Target: the putative bacterial HTH-type transcriptional regulator YtcD, with sequence MRPSREMEGYPHAEVYECLTDILKCKWTLEILDAISRGICRPGQLGRALPGLTPKVLQERVRKLERYGILQRIAYPTIPPHVEYRFTPRGERLAELLQTIRQFAEQWDKQNADSGTDHL

Starting nanobody, numbered sequentially like the target: QVQLVETGGGLVQAGGSLRLSCVASGGDFSRWSMGWFRQAPGKERDFVAGIFPSGLYPYYQDSVKGRFTISRDNAKNTVYLQMNSLKPEDTAVYYCKANVYYSDNGYGYEEVWGRGTLVTVSS

Computed backbone of the complex, before any changes:
């Protein structure tokens, strides 16, 4: 995966571009969270995330595959089914995202306590 | 072969507590993400709690957050689920899961499950 032209020459540009893509899109974050919870088939993801279209899901998971975050596992069942699973790199990224989520929750709680308690 | 064995299930009254244990063998437990799932009668298997190899930032299904605590002891190859303030809705077979990777590039991925341990919460 190549970074955008504005990131060329910047150290670790590919991983920062990957993080930017993930953090700016709520569907990407929700897909990764669902997979960490064991929701790994396209149909299950669609049901778990109302409003997520199959086209958007496919676009996001293919990009995450290109970054090496997810792997696609096709099972030779009848009918065949597909699962998306973290790679080892993806597992480490998922852990980082949990840290970011906890930071965001604390951020929101601190703002609410400061703004609400003065009324 | 990676194997997971759950213990600690049983009958408990609502408001009570149980601690589940899952002992792993047959590989490098310290590298695996671990999770607890549960399956109530007539329902799909549902996520309860997850923990990454570091153990620092566990994550939970919303319905158990604040009541259940997942933890791991890598020296004992064990993951725990401390369940407090139990409700009848928590009645289920609880399963331990490991995400096992045999190489750093993801090749040889395996999802390993335990046999489960029954938790019954009476009202």
């Amino acid at each position: 995966m190549r970074p955008s032209r504005e990131m060329e020459g910047y150290p670790h540009a590919e991983v920062y571009e990957c993080l930017t893509d993930i953090l700016k899109c709520k569907w990407t974050l929700e897909i990764l969270d669902a997979i960490s919870r064991g929701i790994c088939r396209p149909g299950q993801l669609g049901r778990a995330l109302p409003g997520l279209t199959p086209k958007v899901l496919q676009e996001r998971v293919r990009k995450l595959e290109r970054y090496g975050i997810l792997q696609r596992i096709a099972y030779p069942t009848i009918p065949p089914h597909v699962e998306y699973r973290f790679t080892p790199r993806g597992e480490r990224l998922a852990e980082l995202l949990q840290t970011i989520r906890q930071f965001a929750e604390q951020w929101d709680k601190q703002n609410a306590d400061s703004g609400t308690d003065h009324l | 072969q990676v194997q997971l064995v759950e213990t600690g299930g049983g009958l408990v009254q609502a408001g009570g507590s149980l601690r589940l244990s899952c002992v792993a063998s047959g590989g490098d437990f310290s590298r695996w993400s671990m999770g607890w799932f549960r399956q109530a009668p007539g329902k799909e298997r549902d996520f309860v709690a997850g923990i990454f190899p570091s153990g620092l930032y566990p994550y939970y299904q919303d319905s158990v957050k604040g009541r259940f605590t997942i933890s791991r002891d890598n020296a004992k190859n064990t993951v725990y689920l401390q369940m407090n303030s139990l409700k009848p809705e928590d009645t289920a077979v609880y399963y331990c899961k490991a995400n096992v990777y045999y190489s750093d590039n993801g090749y040889g991925y395996e999802e390993v499950w335990g046999r489960g341990t029954l938790v019954t919460v009476s009202s």

All structures and outcomes here are computed predictions, and none has been tested experimentally.

## Candidate 1: Y59R and Y101S

The binder's Y59, in CDR2, rests against target S36 and Q98 and hydrogen-bonds to the S36 backbone. Y101, in CDR3, covers target F86, T87, P88 and E91, with hydrogen bonds to E91 and the F86 backbone. Replacing both is strongly disfavored by the calculation, and no reliable pose emerges. Losing both rings probably removes too much packing, though neither mutation can be blamed alone.

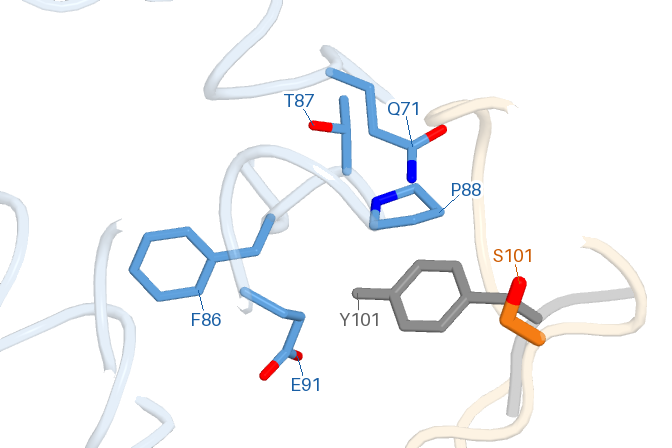
Y101S laid onto the reference pose, with the old side chain gray, the new one orange, and target residues including F86, P88 and E91 blue. Here and below, any dashes link polar atoms that lie close in one sampled model; the text counts only contacts that most of the models share.

## Candidate 2: Y101T

Only Y101 changes here, giving up the ring that spans target F86 to E91. The candidate underperforms the reference in silico. Threonine reaches just P88, and the binder's Y109 loses target I73. It seems too short to cover this patch.

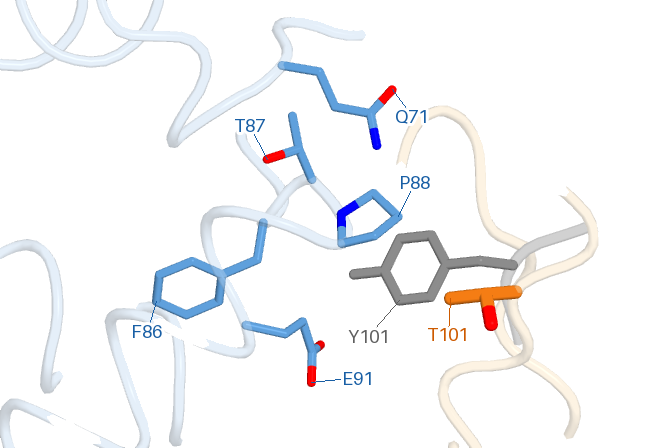
Y101T beside target F86, T87, P88 and E91.

## Candidate 3: Y109E

In CDR3, Y109 lies against target I73 and R85. Glutamate here is expected to hurt badly, leaving no dependable placement for the binder. Although it could in principle pair with R85, it sacrifices nonpolar surface and may bring negative charge too near target E91.

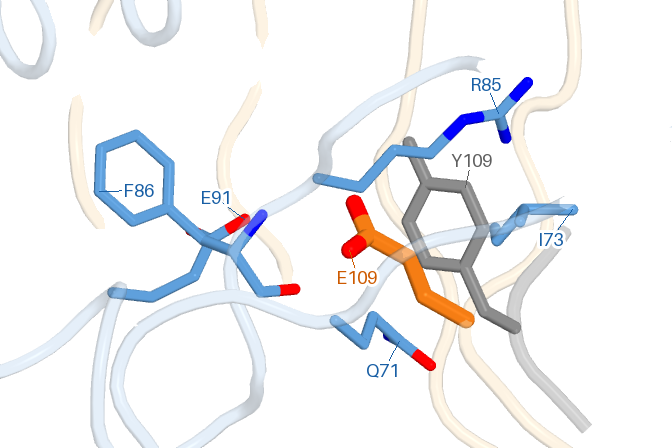
Y109E with target I73, R85 and E91.

## Candidate 4: Y101L and D104N

Leucine replaces the ring lying over target F86 to E91, while CDR3's D104, which only grazes target P88, loses its charge. The calculation disfavors the pair. L101 touches P88 and E91 but makes no hydrogen bonds, N104 finds no stable partner, and the binder's Y109 loses target I73. Leucine may be an incomplete substitute for the ring, but D104N could also contribute.

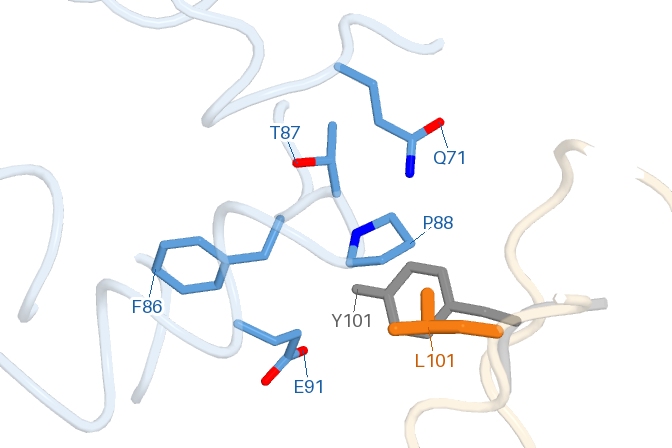
Y101L near target F86, P88 and E91.

## Candidate 5: N99Y and Y109L

CDR3's N99 hydrogen-bonds to target E91, and Y109 contacts target I73 and R85. Mutated together, they underperform severely in silico, with no trustworthy pose. A bulky tyrosine may crowd E91, although its effect cannot be separated from the leucine's.

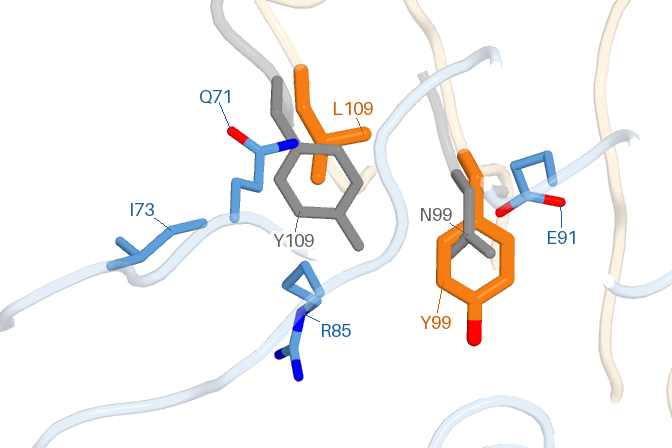
Y109L and N99Y with target I73, R85 and E91.

## Candidate 6: E111D

E111, in CDR3, forms a salt bridge with R85 on a target strand. Shortening it to aspartate is expected to help, and this candidate becomes the reference. D111 keeps the bridge, and the binder's Y109 gains a hydrogen bond to R85. The shorter acid may hold the arginine in a better position, enough to offset its own proximity to the like-charged target E83.

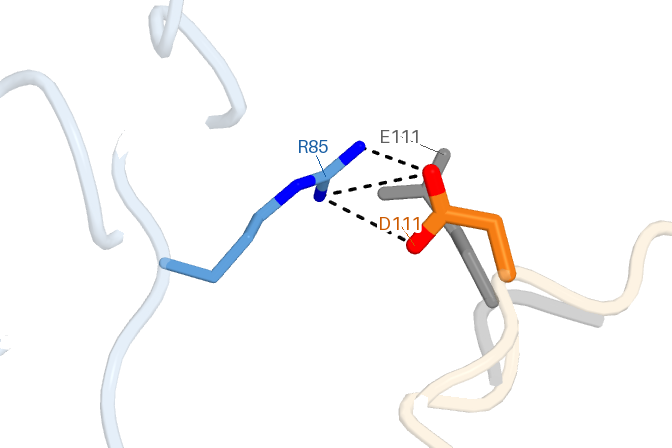
E111D beside target R85.

## Candidate 7: P58L and G106A

CDR2's P58 just brushes target Q102, and CDR3's G106 sits at the edge of target Q71 and P88. The double mutation is heavily disfavored by the calculation and yields no credible pose. Such light contacts do not explain the result; a change in loop shape is one possibility.

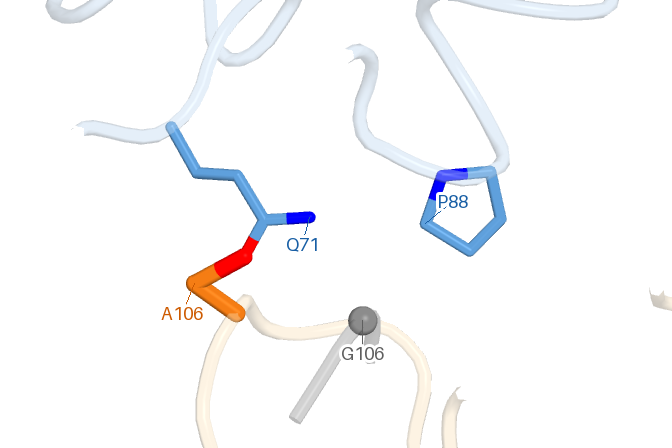
G106A near target Q71 and P88.

## Candidate 8: G106S and Y109V

G106 skims target Q71 and P88, while Y109 lies against target I73 and R85 and now hydrogen-bonds to the latter. This candidate outperforms the reference in silico and replaces it, with E111D retained.

V109 settles against a different patch, target T87, P88 and E91, and S106 only grazes P88. The binder's Y101 loses its contact with target T87 and its bond to the F86 backbone, but K97 is no longer close to the like-charged target R85. In CDR2, the backbones of S54 and Y57 gain hydrogen bonds to target E95 and Q98, respectively. Compact valine may let the whole binder seat better, though the credit belongs to the pair.

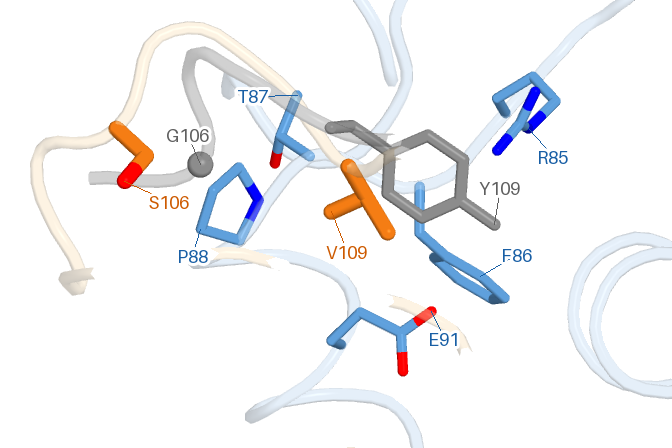
Y109V and G106S, with the old binder laid onto the new pose, beside target R85, T87, P88 and E91.

## Candidate 9: Y59F and N99Y

Y59 contacts target S36 and R37 and bonds to the S36 backbone, while N99 both touches and hydrogen-bonds to target E91. These mutations are expected to hurt greatly, and the binder cannot be placed with confidence. Phenylalanine lacks the hydroxyl for the S36 bond, and tyrosine at 99 may again be too large. Either could be responsible.

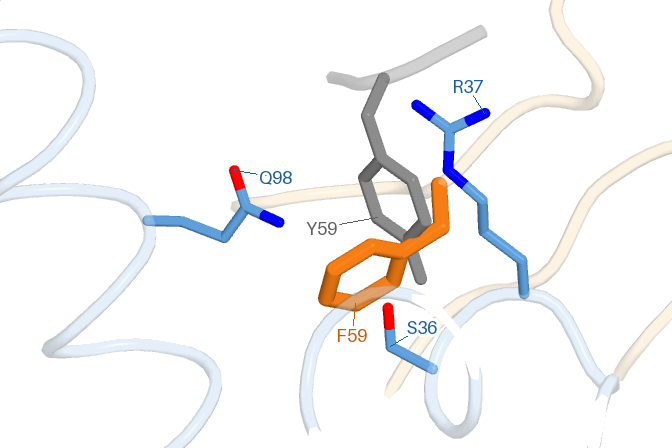
Y59F with target S36, R37 and Q98.

## Candidate 10: Y101N

In the current reference, Y101 rests on target P88 and E91. Asparagine underperforms by a wide margin in silico. It keeps only P88, and in CDR2, Y57 loses its bond to target Q98 and Y59 its contact with target R37. The ring's breadth probably steadies the pose beyond its immediate neighbors.

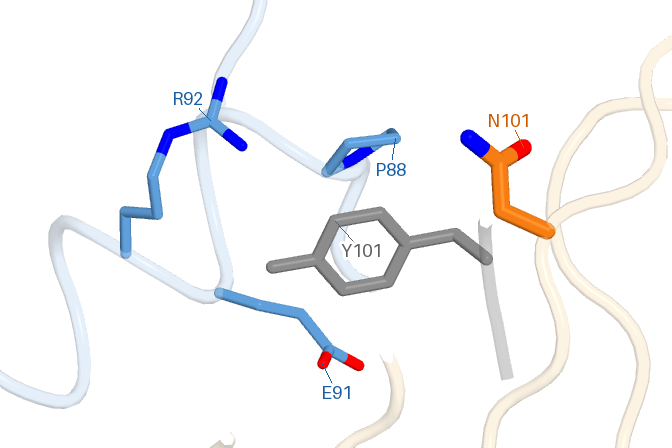
Y101N near target P88, E91 and R92.

## Candidate 11: P53R and V109Y

CDR2's P53 lightly touches target E95, and V109 sits against target T87, P88 and E91. The calculation is essentially indifferent to the pair, so the reference stays. Y109 returns to target R85 and Y101 regains its bond to the target F86 backbone. However, R53 approaches target R92, K97 is again near target R85, and the binder loses the hydrogen bonds from Y57 to target Q98 and N99 to target E91. Gains and losses appear to cancel.

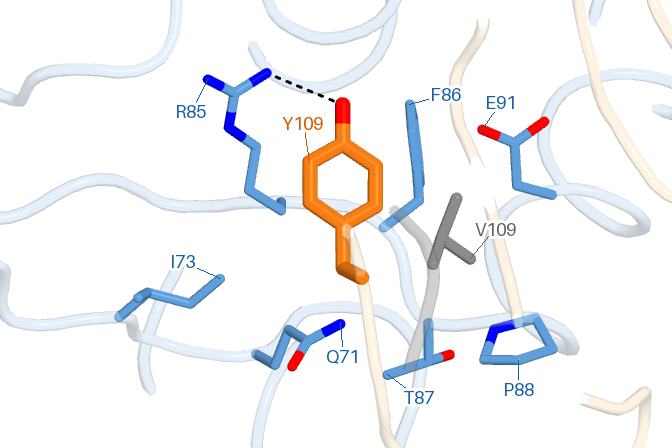
V109Y with target R85, T87, P88 and E91.

## Candidate 12: F52M

CDR2's F52 lies on the target helix at A94, E95 and Q98. Methionine is sharply disfavored by the calculation, with no convincing pose. Since it is also hydrophobic, the flat, rigid shape of the ring is probably what matters.

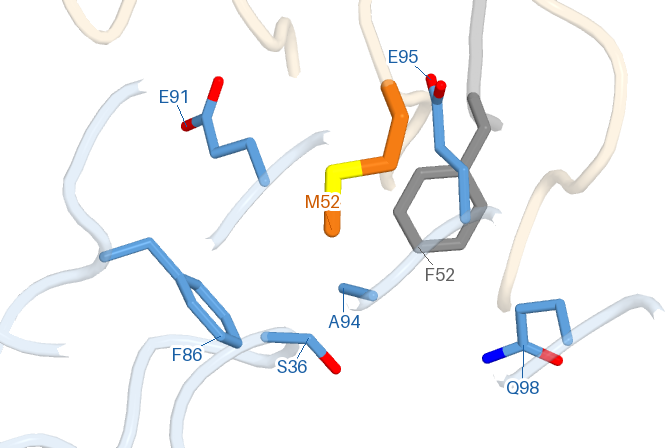
F52M beside target A94, E95 and Q98.

## Candidate 13: F52N and S106W

Asparagine replaces the ring on target A94, E95 and Q98, and tryptophan replaces a serine that scarcely reaches target P88. The combination is expected to hurt severely and gives no reliable pose. Losing F52 could suffice, judging by candidate 12, so little can be concluded about tryptophan.

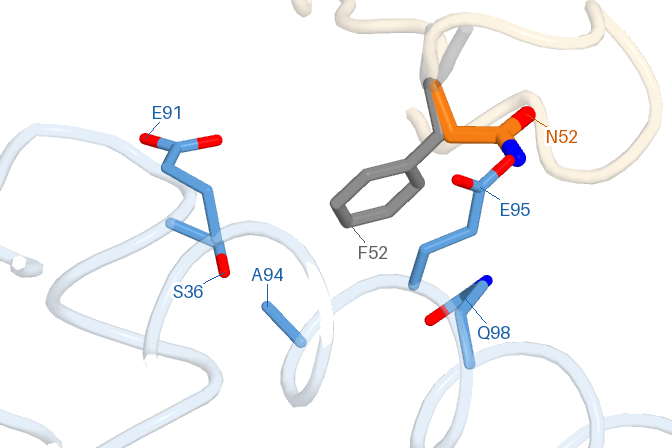
F52N laid onto the reference pose, with target A94, E95 and Q98.

## Candidate 14: S54K and Y57T

S54 hydrogen-bonds to target E95 through both side chain and backbone. Y57 contacts target T99 and Q102, and its backbone bonds to Q98. The candidate performs about level with the reference in silico and is not carried forward.

K54 hardly reaches E95, despite their opposite charges. Instead, the backbones of binder L56 and T57 bond to E95, and T57 also touches Q98 and bonds to T99. The binder's K65 gains a salt bridge with target E105, while N99 loses target E91. CDR2 seems to find a comparable alternative grip on the helix.

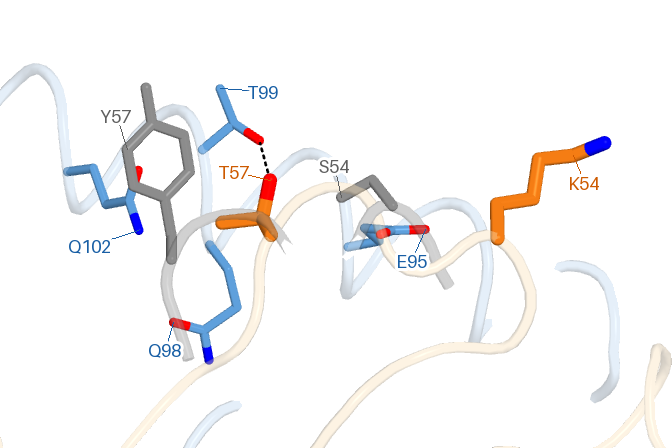
Y57T and S54K along target E95, Q98, T99 and Q102.

## Candidate 15: S33D and S103A

CDR1's S33 hydrogen-bonds to target E91, whereas CDR3's S103 only skirts target P88. The calculation strongly disfavors this pair and finds no dependable pose. Aspartate would put a negative charge against E91, the likelier cause, though it is not tested alone.

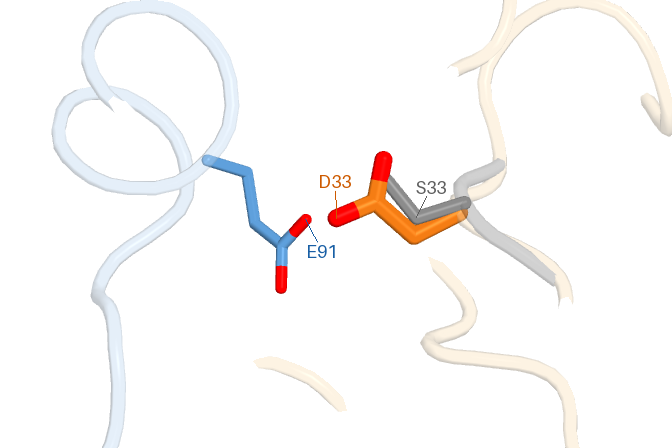
S33D laid onto the reference pose, beside target E91.

## What the predictions favor

The best design is candidate 8, carrying G106S, Y109V and E111D: QVQLVETGGGLVQAGGSLRLSCVASGGDFSRWSMGWFRQAPGKERDFVAGIFPSGLYPYYQDSVKGRFTISRDNAKNTVYLQMNSLKPEDTAVYYCKANVYYSDNSYGVEDVWGRGTLVTVSS

It far outperforms the starting nanobody in silico, and its predicted interface is moderately confident.

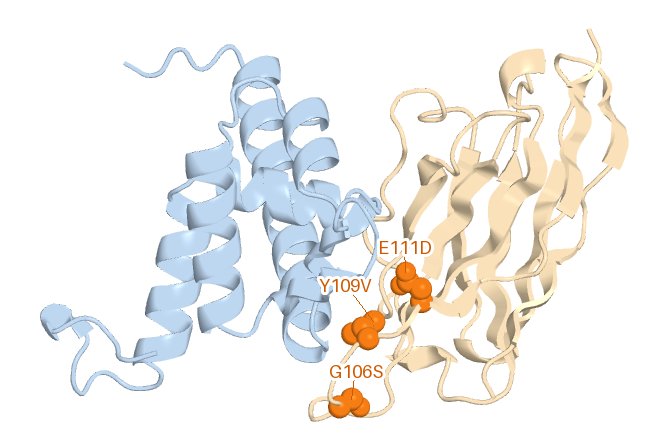
The final complex, with the target pale blue, the binder pale orange and the side chains that differ from the start as orange spheres.

The predictions favor small, neutral hydrogen-bonding partners for target E91, supplied by binder S33 and N99. They also favor aromatic rings at binder 52, against target A94, E95 and Q98, and at binder 101, over target P88 and E91. Every candidate replacing either ring falls behind.

Target R85 suits an acid at binder 111, with aspartate preferred to glutamate, and binder D104 pairs with target R92 in the final model. Valine at binder 109, together with S106, fits the target T87 and P88 patch, although tyrosine is accommodated in another arrangement. Binder Y59 and framework F37, F47 and Y60 cover target S36 to G38, while positions 54 and 57 allow some variation in how CDR2 hydrogen-bonds to the helix.

Glutamate at binder 109 is best avoided. On the weaker evidence of paired mutations, so are an acid at 33, a bulky residue at 99, loss of the tyrosine at 59, and P58L combined with G106A.